# Side-chain replacements in a minibinder for an O-GlcNAc transferase-like protein

The target is the UDP-N-acetylglucosamine--peptide N-acetylglucosaminyltransferase 110 kDa subunit-like protein from Ecdysozoa.

Target sequence: MLGQPSTAAVAQQQVSGTILLKMNDIAQLGIGLLELAHREYQAGDYESAERHCMQLWRQETNNTGVLLLLSSIHFQCRKLDKSAHFSTLAIKQNPLLAEAYSNLGNVYKERGQLQEALENYRHAVRLKPDFIDGYINLAAALVAAGDMEQAVQAYVTALQYNPVRSVLCEE

Starting binder: MSRSRRSGKGTTRKERRKYRRLLKRLEKVQRILRKRYKKAAKKAGGRELFALTALYRWFMNSSDPAKDKLRELIA

All structures and effects on binding described here are computational predictions, not measurements.

1. With F59L in place, the binder is predicted to underperform the parent (the best design so far, here the starting one). In the binder's third helix, F59 lies against target I136 and Y155. Leucine keeps I136 but loses Y155, and the pose shifts, with binder L55 picking up target P163. The aromatic ring probably spans this surface in a way that a smaller aliphatic group cannot. F59 stays.

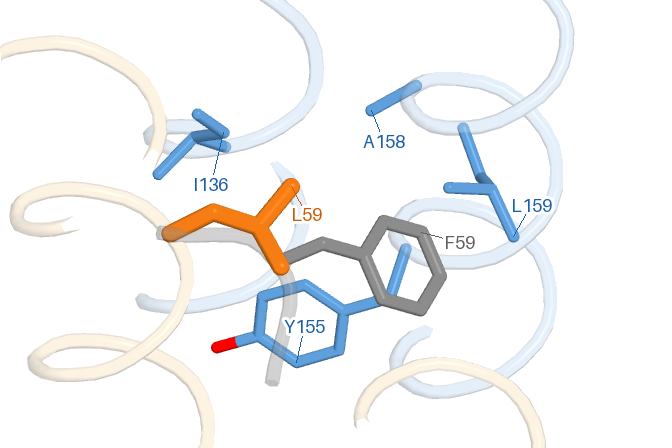
F59L beside target I136, Y155, A158 and L159, with the old side chain in gray, the new one in orange and the target's residues in blue. These views use one predicted model apiece and draw its polar contacts as dashes; only those that persist from model to model count as bonds in the text.

2. Introducing S62Y sharply decreases the predicted affinity. Binder S62, in the third helix, sits against target Y155 and hydrogen-bonds to it through both backbone and side chain. With tyrosine, no reliable bound arrangement emerges. A hydroxyl at the far end of a bulky ring presumably cannot stand in for one held close to the backbone. The serine is kept.

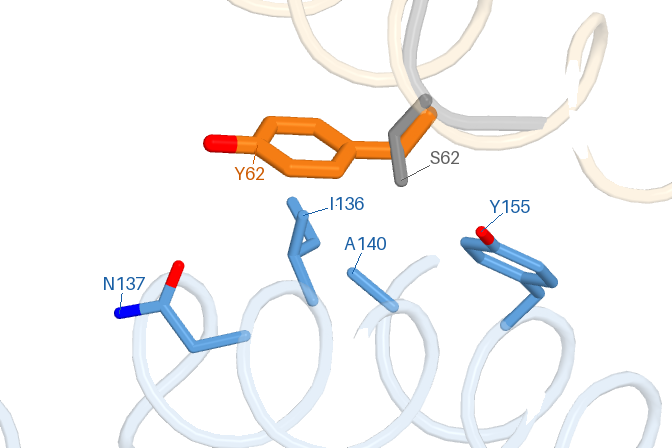
S62Y with target I136, N137, A140 and Y155.

3. Checked computationally, L26P looks like a major downgrade. L26, in the binder's second helix, covers target V152 and Y155, whereas the proline variant cannot be placed with confidence. Proline offers less nonpolar surface and lacks the backbone NH that a helix needs, so it may damage both the contact and its support. It is discarded.

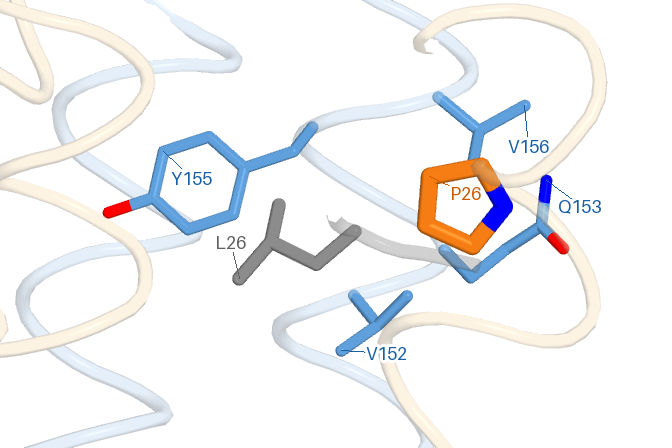
L26P laid onto the parent's pose, with target V152, Q153, Y155 and V156.

4. Introducing L26F is expected to lower binding greatly. Phenylalanine is hydrophobic and compatible with a helix, yet it too leaves the binder's position uncertain. Taken with the proline result, this suggests that the space beside target V152 and Y155 selects for leucine's size and shape, and that nonpolar character alone is insufficient. L26 stays.

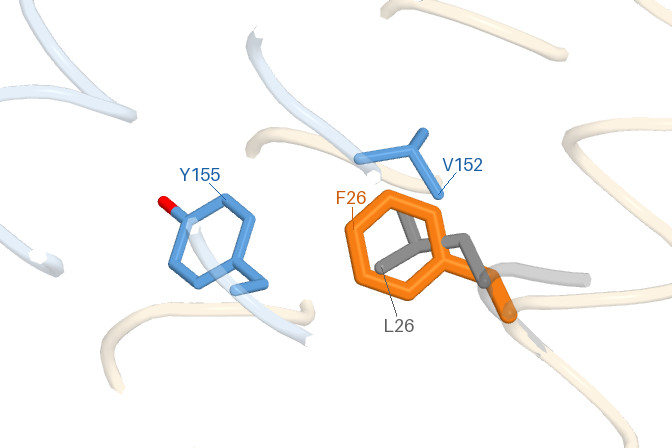
L26F with target V152 and Y155.

5. With Y37Q, the modelled binder falls far short of the parent. Y37, in the binder's second helix, only grazes target V164, but the glutamine variant has no well-defined docking position. So slight a contact does not explain the loss; the ring may instead help hold the binder's own helices together. The tyrosine is retained.

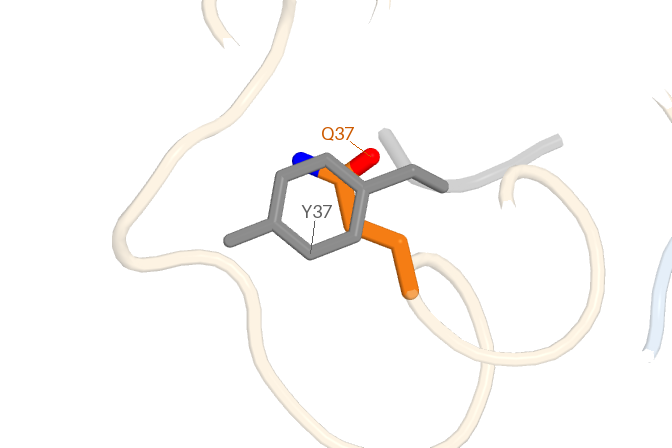
R36's neighbour in the binder, position 37, shown for Y37Q laid onto the parent's pose, with no target residue near enough to draw.

6. Introducing R25K increases the computed affinity. In the binder's second helix, R25 rests on target V152 and V156 and hydrogen-bonds to Q153. Lysine keeps both valine contacts and gives up the hydrogen bond, while binder L55 gains target P163. The useful features here seem to be shared by both residues, notably a hydrocarbon stem that can cover the valines, and the bond to Q153 appears dispensable. The R25K design becomes the parent.

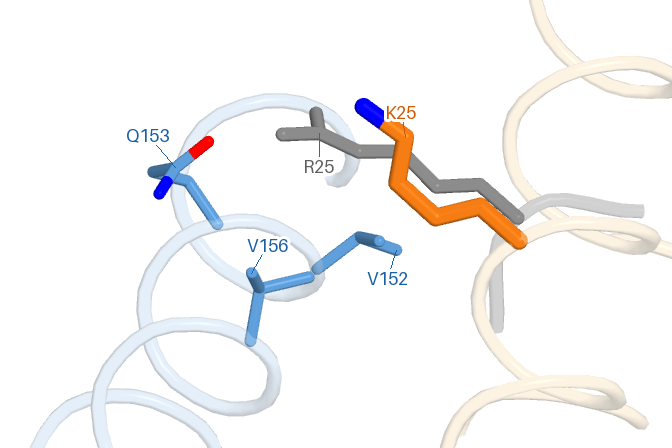
R25K with target V152, Q153 and V156.

7. In the prediction, W58F looks like an upgrade. W58, in the binder's third helix, meets target D133, I136 and N137; phenylalanine keeps the first two. Elsewhere, binder A66 comes into contact with target Y155, and binder L26 loses target V152. The smaller ring may cover I136 adequately while letting the helix settle closer to Y155. The parent now carries R25K/W58F.

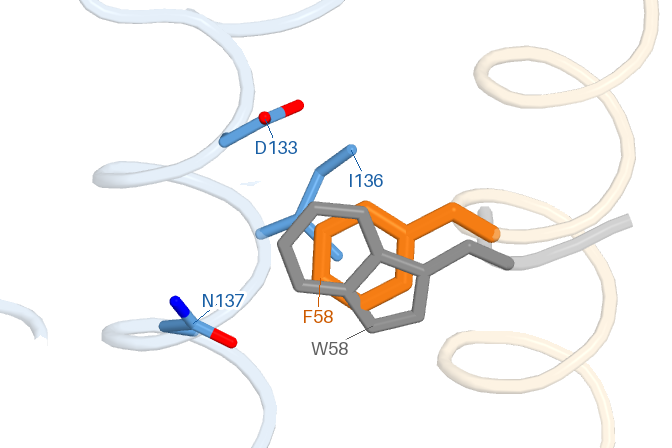
W58F with target D133, I136 and N137.

8. Introducing K67R is expected to leave binding essentially intact. Neither side chain at this third-helix position makes a lasting contact with the target, and both are positively charged, which probably accounts for the tolerance. Binder L26 regains target V152 and binder A66 reaches target V143, but these additions bring no clear benefit. The parent is unchanged.

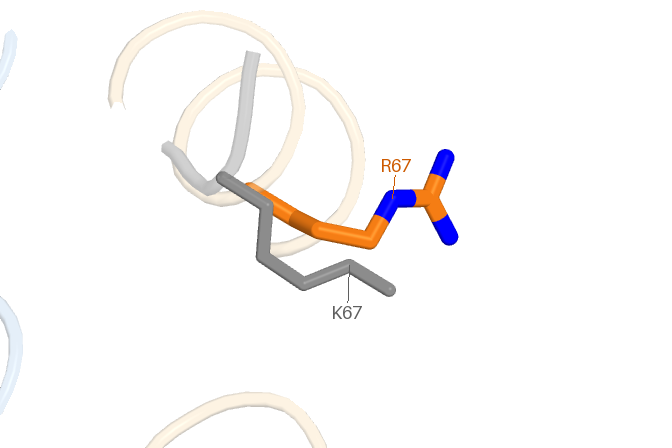
K67R, with no target residue within drawing range.

9. With S63W in place, the binder is predicted to do much worse than the parent. Binder S63 lies against target Y155, next to the hydrogen-bonding S62. Tryptophan leaves the complex without a dependable pose. As in round 2, a large ring probably finds no room where the third helix passes close to the target's tyrosine. S63 is kept.

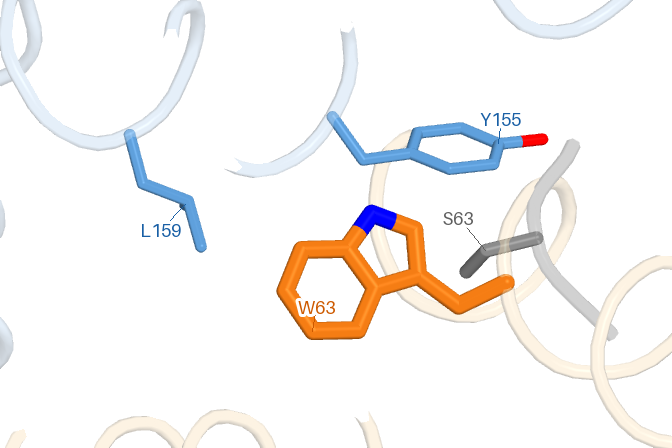
S63W with target Y155 and L159.

10. Introducing A66V markedly decreases the modelled affinity. In the third helix, binder A66 touches target Y155; valine touches target V143 instead, and the pose moves. Binder F59 gains contacts with target I132 and L159 and a backbone hydrogen bond to Y155. In the second helix, however, K25, V29 and I32 lose target V152, V156 and L159, respectively. The branched side chain seems to act as a wedge, improving one local fit at the expense of the other helix. Alanine stays.

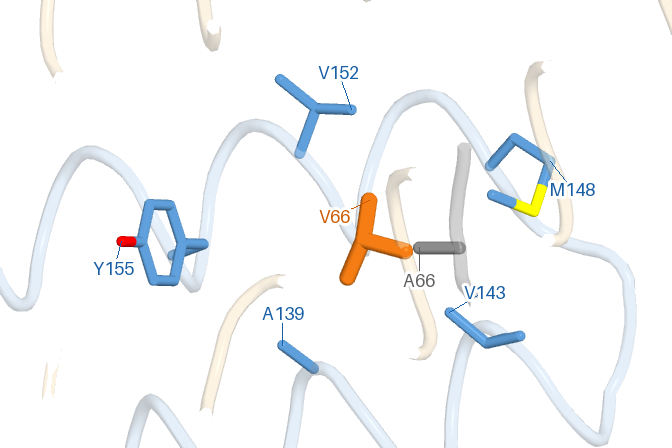
A66V with target A139, V143, M148, V152 and Y155.

11. Tested by computation, L52R looks like a severe downgrade. L52, early in the binder's third helix, makes a nonpolar contact with target V164. The arginine variant is not convincingly docked. A likely reason is that a long, charged side chain needs water or a polar partner, and a valine surface provides neither. The leucine remains.

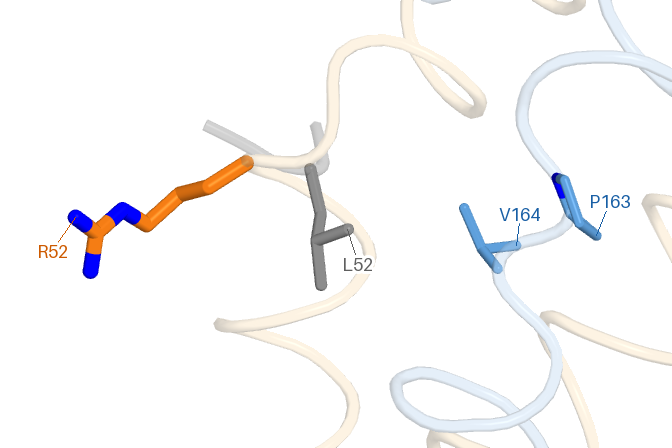
L52R with target P163 and V164.

12. Introducing E48Y is predicted to lower binding substantially. Binder E48, also in the third helix, merely brushes target V167. Tyrosine might seem a better partner for valine, yet the variant yields no trustworthy complex. The contacts do not reveal whether the added bulk or the lost negative charge matters. E48 is retained.

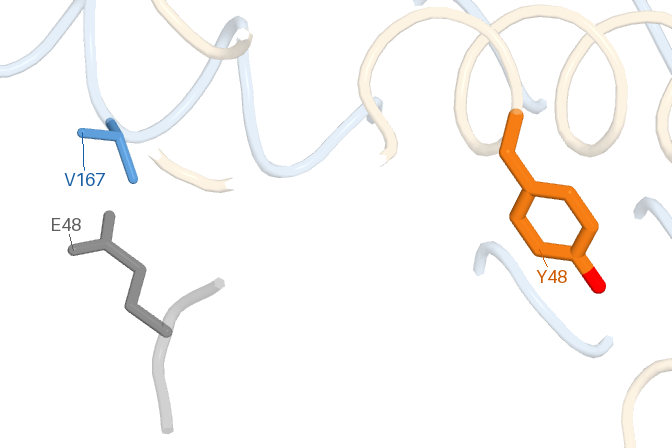
E48Y laid onto the parent's pose, with target V167.

13. With L73V, the binder appears in the model to trail the parent by a wide margin. L73, near the end of the binder's third helix, has a marginal contact with target M148. Valine makes no persistent target contact, and binder A66 loses target Y155. Being shorter and less favorable in a helix, valine may unsettle the segment that presents A66. L73 stays.

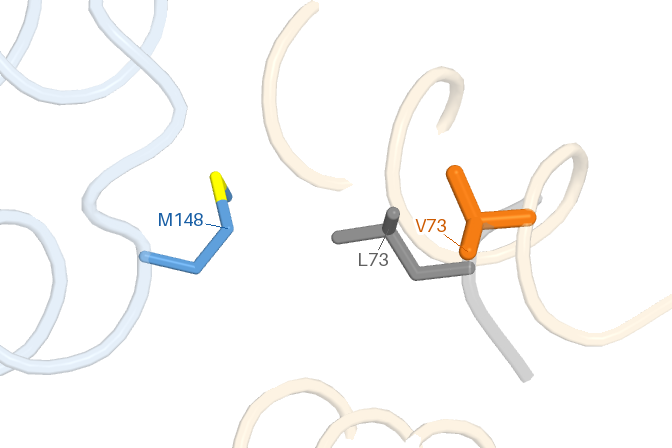
L73V with target M148.

14. Introducing L55Y leaves the computed affinity about the same. In the third helix, binder L55 sits between target I132 and P163. Tyrosine gives up both and only skims target D133. The contacts do not explain why this costs so little, although the result suggests that the leucine's packing here is not essential. With no clear gain, the parent keeps L55.

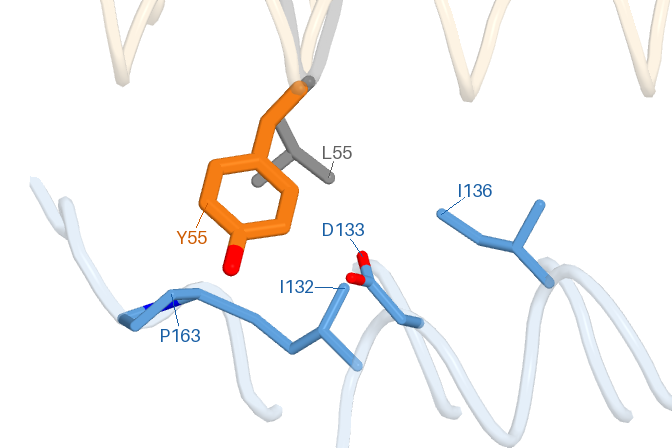
L55Y with target I132, D133, I136 and P163.

15. Assessed computationally, L70F looks like a steep downgrade. L70, in the binder's third helix, rests on target M148, and phenylalanine leaves the binding mode unresolved. Binder Y19, L22 and K69 also gather around this methionine, so a broad, rigid ring may overfill the shared space. The leucine is kept.

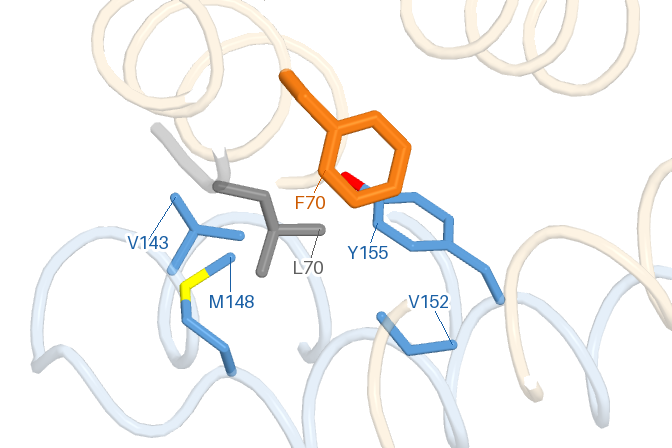
L70F laid onto the parent's pose, with target V143, M148, V152 and Y155.

16. Introducing Y19Q is expected to weaken binding considerably. Y19 meets target M148 from the binder's second helix, and with glutamine no credible pose is found. Aromatic faces pair well with methionine's polarizable, sulfur-containing side chain, an interaction that a flexible polar amide probably cannot reproduce. Y19 remains.

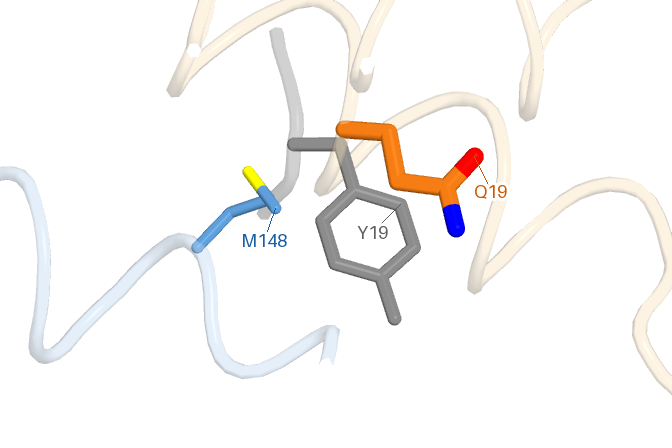
Y19Q with target M148.

17. With F59Y in place, the binder is predicted to fall well behind the parent. In the current parent, F59 contacts target I136, Y155 and A158. Tyrosine keeps the first two but loses A158. Binder S62 also loses its side-chain hydrogen bond to target Y155, and binder Y19 loses target M148. The added hydroxyl may be hard to accommodate among nonpolar groups, displacing the helices. Together with round 1, this points to a site suited to an unsubstituted aromatic ring. F59 is retained.

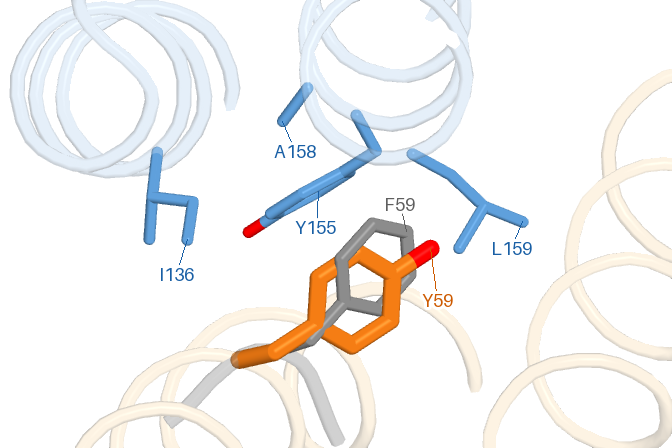
F59Y with target I136, Y155, A158 and L159.

The best design overall is R25K/W58F. It is predicted to bind far better than the starting binder, and its interface is modelled with confidence.

Final binder: MSRSRRSGKGTTRKERRKYRRLLKKLEKVQRILRKRYKKAAKKAGGRELFALTALYRFFMNSSDPAKDKLRELIA

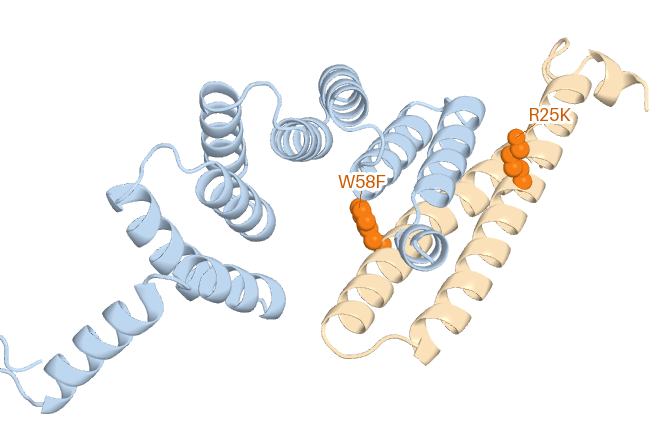
The whole final complex, with the target in pale blue, the binder in pale orange and the side chains that differ from the start as orange spheres.

The predictions favor a binder that lays two helices across a largely nonpolar target surface centered on Y155. Around that tyrosine, they favor phenylalanine at binder position 59, leucine at 26, a hydrogen-bonding serine at 62, and small side chains at 63 and 66. Target M148 forms a second focus, suited by the binder's aromatic Y19 and aliphatic L70. Lysine is preferred to arginine at binder position 25, over target V152 and V156, and phenylalanine to tryptophan at 58, over target D133 and I136. Binder L52 supplies a nonpolar partner for target V164. Binder L22, V29, I32 and L33 extend the hydrophobic contact along the target's helix from M148 to L159, although no replacements test them.

The predictions disfavor extra bulk at binder positions 26, 62, 63, 66 and 70, proline at 26, leucine or tyrosine at 59, glutamine at 19 and arginine at 52. They also favor preserving binder Y37, E48 and L73, despite their faint contacts with the target, while positions 55 and 67 tolerate the replacements tried. Overall, they favor side chains that fit closely and keep both helices seated, even at the price of an individual contact or hydrogen bond.